User: The target is a DUF3592 domain-containing protein from Rhizobium: MVLGYEFLPSPEWVAGSKPYAIALGAVGAGLAYYGVRRLLNLPPTTKRHQIINDLLAGPGFFLSRQKRQKISLALLPLAGFAAAYVSVSQLLPMSITLAIGKQAERTYQVDRVVQDKACKYAVYLRDMPFGRDPLCGLPEWFRISLKPGDSLVIEGTGSAAGIFIDTVRVVGNGARSHTEVR
The starting minibinder is: PLEVPDAGDPAARRRFYEELNRRLAERARADGDVTVPVNPPRGSDYDHPNYYDPAGRPFDDLSPDELRAVAAAA

The predicted pose of the binder on its target:
């Protein structure tokens, strides 16, 4: 929604990069947690210690400052993991495709079309990174018409690592035209 | 036959757009091999569903005659 561009990493990239994305995610979680813990071990009179404590507490009037700091510290490893994982699984192939991408077509398969917090008819594709946002930027009637297992031919700027979506085509069967009067 | 509602009745327009969407979806299932553009103008899907014709034009930008043509083609 916010980016204004839809980018899909290739299934090959997602599969090949998965162990590296997970390993870097674990490193990212550890560095985030350890880095903040080291700053908290500084003398309380230092500016760095005071800044990190204020940052962890954040704004808020509904919970005590101490609870806000505990919650922030508990969520920090998850944020670190997510940032590193997304960098490998999504941002890196996006960057490669921006650098060397050409007009291309790639085929993806629909996994499911379900109601989601993101949109009423969220189209999830097979072989995508964990937590990948569904496709919601297509006309509602088009998303309603899709079924699990349908093949989508996606045209746009692409590389071996993925594709930026310009148009989407359902590979239909057309076989029913003989039996229907239109 | 689908009647294009007056501009002053938002509820009737929403019902018309929902029915038009259902007809377009049914047509797309029957035809197969349907192509759509991506990144048409969007609102919140729950408050302002993506009501777009097959060419990627928002229904709100279409004249009553154009809406009738889309409905007839569905």
């Amino acid at each position: 929604m916010v980016l204004g561009y839809e980018f899909l990493p290739s299934p090959e990239w997602v599969a090949g990069s998965k162990p590296y994305a997970i390993a870097l995610g674990a490193v990212g979680a550890g560095l985030a947690y350890y880095g903040v813990r080291r700053l908290l071990n500084l003398p309380p009179t230092t500016k760095r210690h005071q800044i990190i404590n204020d940052l962890l507490a954040g704004p808020g009037f509904f919970l005590s400052r101490q609870k806000r700091q505990k919650i922030s510290l508990a969520l920090l490893p998850l944020a670190g993991f997510a940032a590193a994982y997304v960098s490998v699984s999504q941002l890196l192939p996006m960057s490669i495709t921006l650098a060397i991408g050409k007009q291309a077509e790639r085929t993806y398969q629909v996994d499911r079309v379900v109601q989601d917090k993101a949109c009423k008819y969220a189209v999830y594709l097979r072989d995508m990174p964990f937590g990948r946002d569904p496709l919601c930027g297509l006309p509602e009637w088009f998303r309603i018409s899709l079924k699990p297992g349908d093949s989508l031919v996606i045209e746009g700027t692409g590389s071996a690592a993925g594709i930026f979506i310009d148009t989407v085509r359902v590979v239909g069967n057309g076989a029913r035209s003989h039996t229907e009067v239109r | 036959p689908l009647e294009v509602p007056d501009a002053g009745d938002p509820a009737a327009r929403r019902r018309f757009y929902e029915e038009l969407n259902r007809r377009l979806a049914e047509r797309a299932r029957a035809d197969g091999d349907v192509t759509v553009p991506v990144n048409p103008p969007r609102g919140s899907d729950y408050d302002h569903p993506n009501y777009y014709d097959p060419a990627g034009r928002p229904f709100d930008d279409l004249s009553p005659d154009e809406l009738r043509a889309v409905a007839a083609a569905a």
Where does it sit?

Model: Its first helix lies over the target's Trp141, its strand pairs with the target strand around Val168, and a long loop reaches the target's Cys119 and Lys120. Residues numbered above 74 are the target's; the rest are the binder's unless stated. All structures and binding effects here come from computational prediction, not laboratory tests. Each trial mutates the template, the best design so far.

User: Is glycine 32 to threonine with valine 34 to leucine favourable?

Model: It is predicted to be about neutral, so the template stays. Leu34 keeps Trp141 but loses Phe142 and the backbone bond to Val170, while Thr32 only grazes the target. New packing of Val36 against Val168 may compensate.

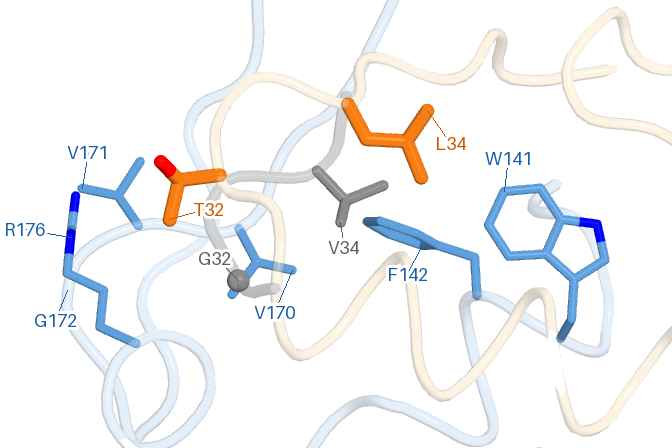
Valine 34 to leucine and glycine 32 to threonine near Trp141 and Val170, with old side chains gray, new ones orange and target residues blue. Dashes in these pictures mark polar contacts in a single prediction; the discussion ignores those that don't recur across predictions.

User: Is arginine 27 to tyrosine with aspartate 33 to glutamine bad news for binding?

Model: Yes, predicted binding suffers greatly. Arg27 has no stable contact, whereas Asp33 forms a salt bridge with Arg169. Removing that charge may be the cause, but the variant cannot be placed reliably.

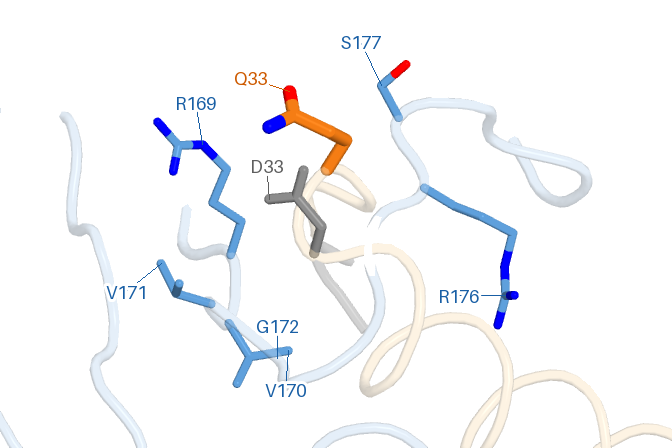
Aspartate 33 to glutamine near the target's Arg169 and Val170.

User: With arginine 22 to tyrosine and valine 38 to tyrosine, how would the binder fare?

Model: Better, by prediction, and this becomes the template. Position 22, previously unengaged, now hydrogen-bonds to Tyr121 and rests against Ile144. Tyr38 keeps valine's contacts, adds the target's Glu6 and Leu135, and bonds to the Gly137 backbone. Both rings plausibly help by combining broad packing with hydrogen bonding.

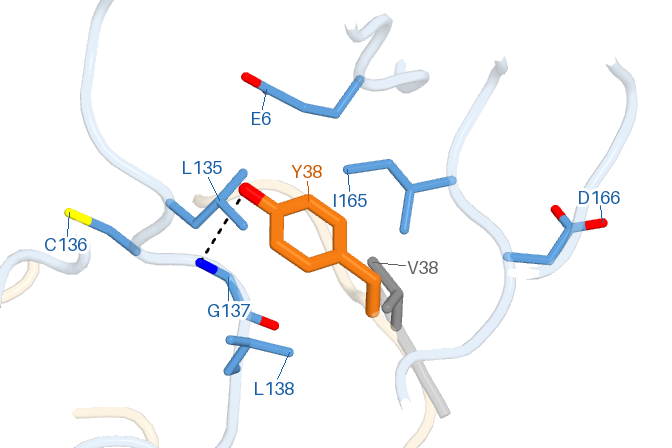
Valine 38 to tyrosine among the target's Glu6, Leu135, Gly137 and Leu138.

User: Does leucine 24 to isoleucine with arginine 29 to valine tighten binding?

Model: No, modelled binding is much weaker. Ile24 still meets Trp141, but valine cannot reproduce arginine's hydrogen bonds to the backbone of Ile144 and Ser145, and touches Thr179 instead.

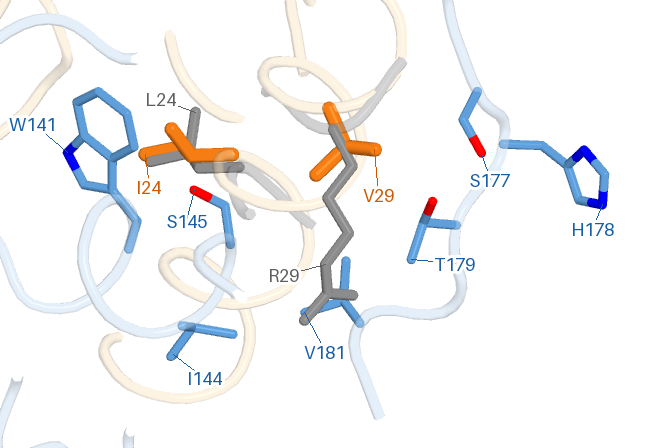
Arginine 29 to valine and leucine 24 to isoleucine near the target's Trp141, Ser145 and Thr179.

User: Should alanine 30 to valine with glycine 32 to leucine enhance or reduce affinity?

Model: It is expected to reduce it. Position 30 loses its backbone bond to Arg176, Leu32 adds little, and Val34 unpairs from Val170. The turn after the helix may accommodate this much bulk poorly.

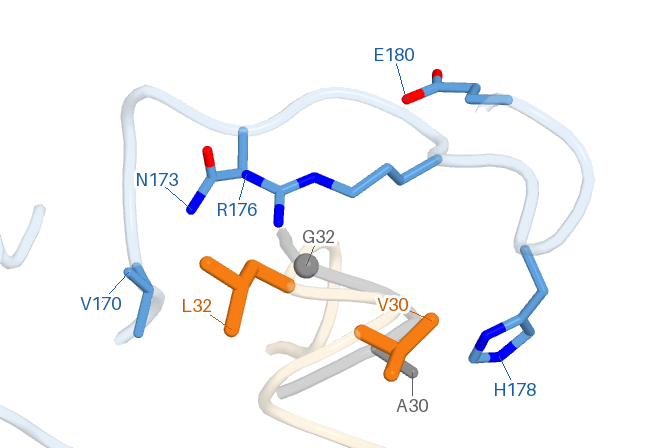
Glycine 32 to leucine and alanine 30 to valine near the target's Val170, Asn173 and Arg176.

User: Is leucine 24 to phenylalanine with valine 34 to threonine a favourable change?

Model: No, the prediction is strongly unfavourable. Both positions still touch Trp141, but Thr34 loses Phe142, and Arg29 loses its bond to Ile144. A hydroxyl may suit this aromatic patch poorly, though Phe24 could also be responsible.

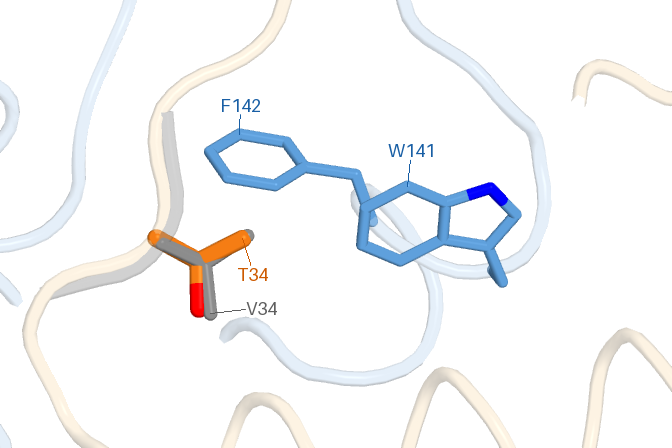
Valine 34 to threonine beside the target's Trp141 and Phe142.

User: Does leucine 24 to valine with alanine 25 to threonine hurt binding?

Model: Yes, computed binding falls sharply. The shorter Val24 hardly reaches Trp141, and Thr25 loses alanine's contacts with Ile144 and Ser145. The binder shifts, perhaps because these beta-branched residues stop the helix from seating closely.

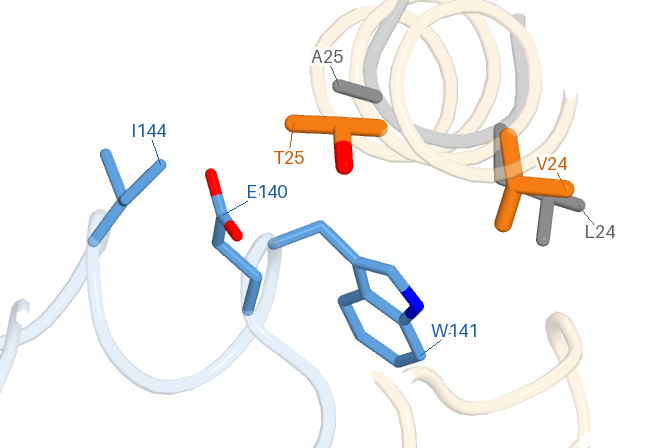
Alanine 25 to threonine and leucine 24 to valine near the target's Trp141 and Ile144, with the old binder overlaid on the new pose.

User: Were the binder to carry alanine 30 to arginine and tyrosine 38 to glutamate, how would it do?

Model: Likely worse than the template. Glu38 gives up Leu135 and the bond to Gly137, and sits near the target's Glu6, which probably repels it. Arg30 loses the backbone bond to Arg176.

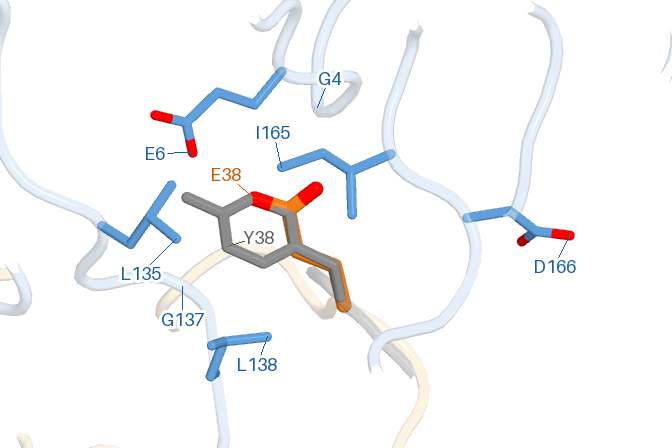
Tyrosine 38 to glutamate near the target's Glu6, Leu135 and Gly137.

User: Does the variant with leucine 24 to threonine and aspartate 31 to asparagine bind more tightly?

Model: No, far less tightly in the model. Position 31 offers little contact either way. Thr24 still touches Trp141, but being smaller and more polar may cover it less well. Nearby, Glu18 loses its salt bridge to Lys120 and Tyr22 its bond to Tyr121.

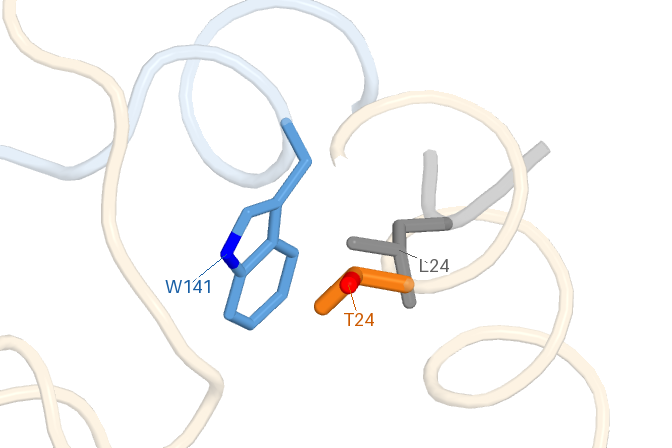
Leucine 24 to threonine against the target's Trp141.

User: Is leucine 24 to arginine with glycine 32 to tyrosine affinity-enhancing or affinity-reducing?

Model: It is expected to be strongly reducing. Arg24 stays on Trp141 but brings charge to a hydrophobic contact, a possible cost, and Tyr32 merely brushes the target. Backbone bonds from Asn50 to Glu140 and Tyr52 to Trp141 disappear.

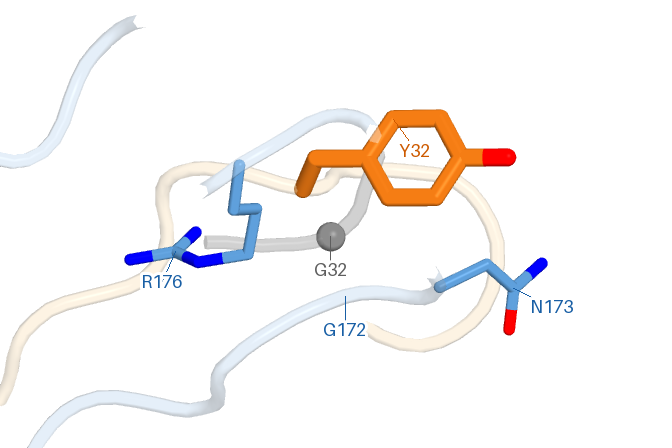
Glycine 32 to tyrosine near the target's Gly172, Asn173 and Arg176.

User: Is asparagine 21 to serine with tyrosine 51 to tryptophan favourable?

Model: Yes, it is predicted to be favourable, and both mutations join the template. Ser21 keeps Trp141 but releases Glu140. Trp51 packs against and hydrogen-bonds to that glutamate, which tyrosine scarcely reaches, so the larger ring may more than repay the loss.

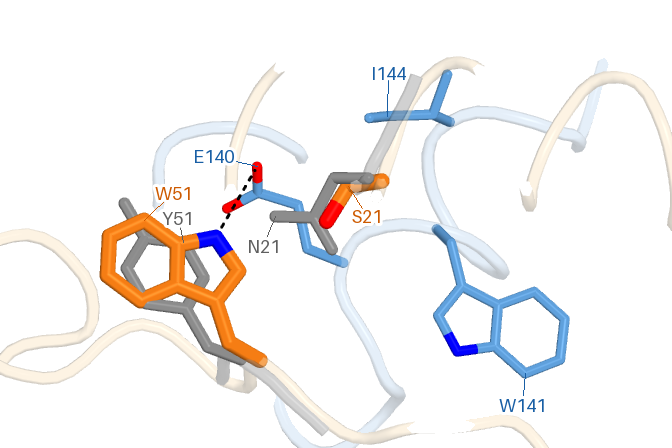
Asparagine 21 to serine and tyrosine 51 to tryptophan around the target's Glu140 and Trp141.

User: Is threonine 35 to asparagine with tyrosine 38 to valine bad news?

Model: Yes, predicted binding drops steeply. Asn35 sits closer against Arg169, but restoring valine forfeits the target's Glu6, Leu135 and Gly137. That supports a role for the tyrosine without isolating it.

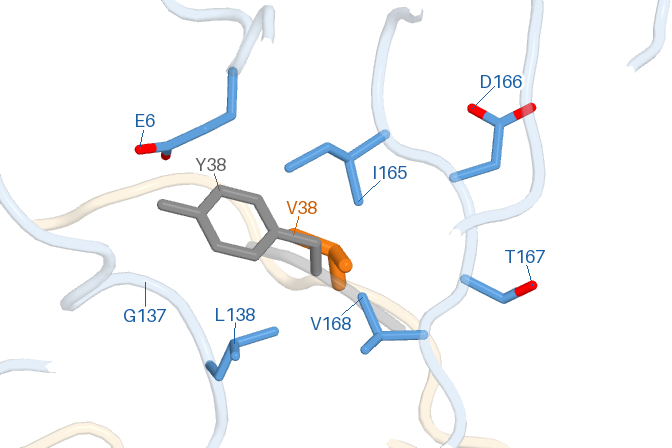
Tyrosine 38 to valine near the target's Glu6, Leu138 and Ile165.

User: How would a binder with leucine 24 to phenylalanine and tyrosine 46 to methionine fare?

Model: Likely far worse than the template. Phe24 retains Trp141, but Met46 touches only Ala118, losing tyrosine's packing and its hydrogen bonds to the backbone of Asp116 and Cys119. Asp45 also loses its salt bridge with Arg143, suggesting that the loop loosens.

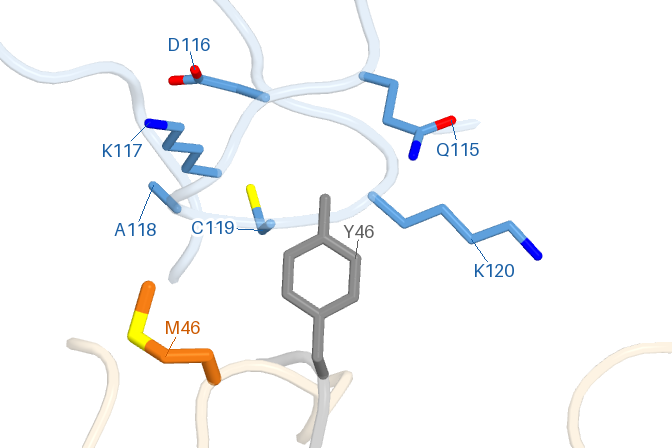
Tyrosine 46 to methionine beside the target's Asp116, Ala118 and Cys119.

User: Does asparagine 50 to leucine with tyrosine 52 to arginine give tighter binding?

Model: Yes, modelled binding is tighter, and this becomes the template. Leu50 trades hydrogen bonds to the backbone of Cys136 and Leu138 for packing against Gly137 and Leu138. Arg52 preserves tyrosine's contacts with Pro139 and Trp141. The nonpolar fit may explain the gain, though either mutation could contribute.

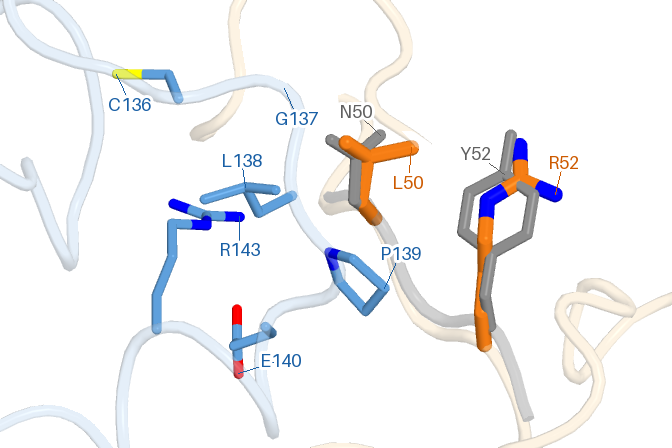
Asparagine 50 to leucine and tyrosine 52 to arginine along the target's Gly137, Leu138 and Pro139.

User: Should tyrosine 46 to leucine with leucine 50 to tryptophan raise or lower affinity?

Model: It is expected to lower it. Leu46 has no hydroxyl for tyrosine's hydrogen bonds and only skims Ala118. Trp50 keeps the backbone bond to Glu140 but leaves Gly137 and Leu138, perhaps because it is too large.

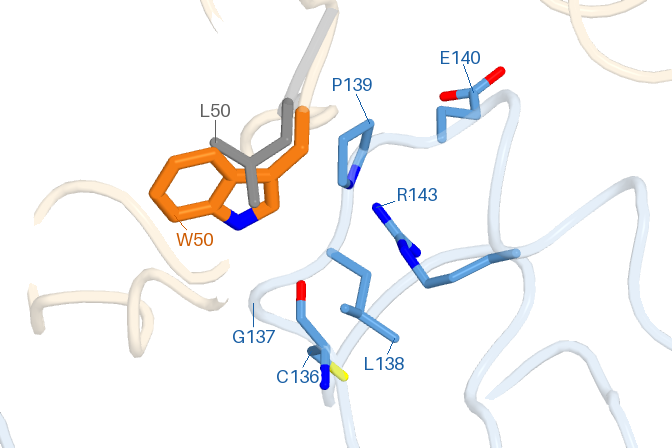
Leucine 50 to tryptophan near the target's Gly137, Leu138 and Glu140.

User: Is valine 34 to phenylalanine with tyrosine 38 to lysine favourable?

Model: No, it is predicted to be very unfavourable. No dependable arrangement emerges, so new contacts cannot explain it. Phenylalanine might crowd valine's place against Trp141 and Phe142, and lysine lacks tyrosine's flat packing surface.

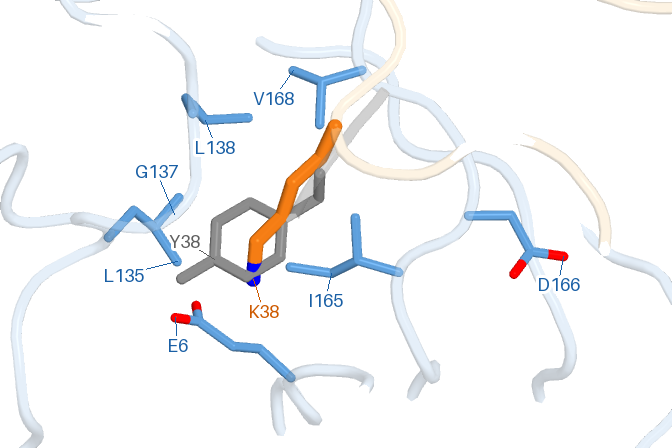
Tyrosine 38 to lysine near the target's Glu6, Leu138 and Ile165.

User: Does leucine 24 to alanine with leucine 50 to valine harm binding?

Model: Yes, computed binding suffers badly. Ala24 still touches Trp141, while Val50 loses Gly137, Leu138 and the backbone bond to Glu140. Asp45 also lets go of Cys119 and Lys120. Both replacements may be too short.

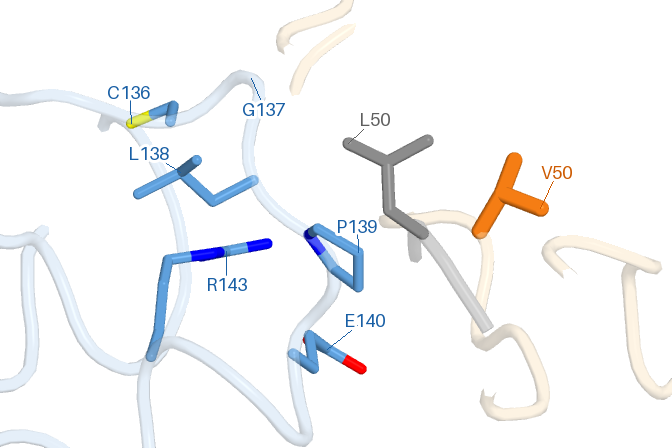
Leucine 50 to valine near the target's Gly137, Leu138 and Glu140.

User: Which design is best overall?

Model: The one carrying Ser21, Tyr22, Tyr38, Leu50, Trp51 and Arg52. It is predicted to bind far better than the start, with a confidently modelled interface: PLEVPDAGDPAARRRFYEELSYRLAERARADGDVTVPYNPPRGSDYDHPLWRDPAGRPFDDLSPDELRAVAAAA

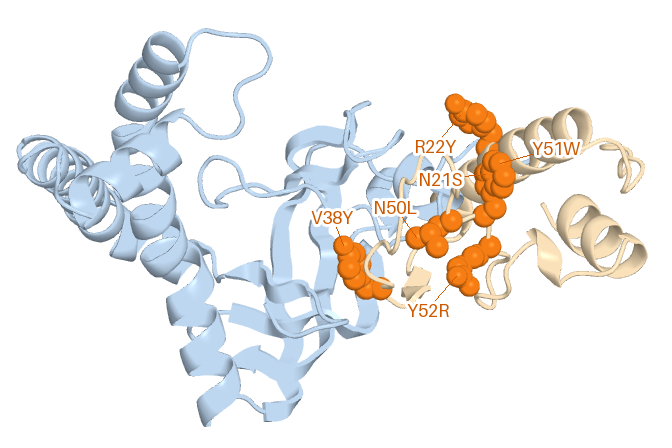
The final complex, with the target pale blue, the binder pale orange and side chains that differ from the start as orange spheres.

User: What does this target want from a binder?

Model: The predictions favour a close hydrophobic cover for the target's Trp141 and Phe142: Leu24, Ala25 and Ala28 from the helix, and Val34 and Val36 from a strand paired with the target's backbone. They also favour aromatics that can hydrogen-bond: Tyr22 at Tyr121, Tyr38 at the target's Glu6 and Gly137, Tyr46 at Asp116 and Cys119, and Trp51 at Glu140. Leucine appears to suit position 50, while Arg29 and Asp45 supply polar links to Ser145 and Arg143.

Because the mutations come in pairs, individual preferences remain inferences. Still, every variant replacing Leu24 is predicted to bind far worse, even though most keep touching Trp141. The predictions also argue against removing Tyr38 or Tyr46, placing an acid beside the target's Glu6, enlarging Ala25 or Ala30, using threonine or phenylalanine at position 34, and using valine or tryptophan at position 50.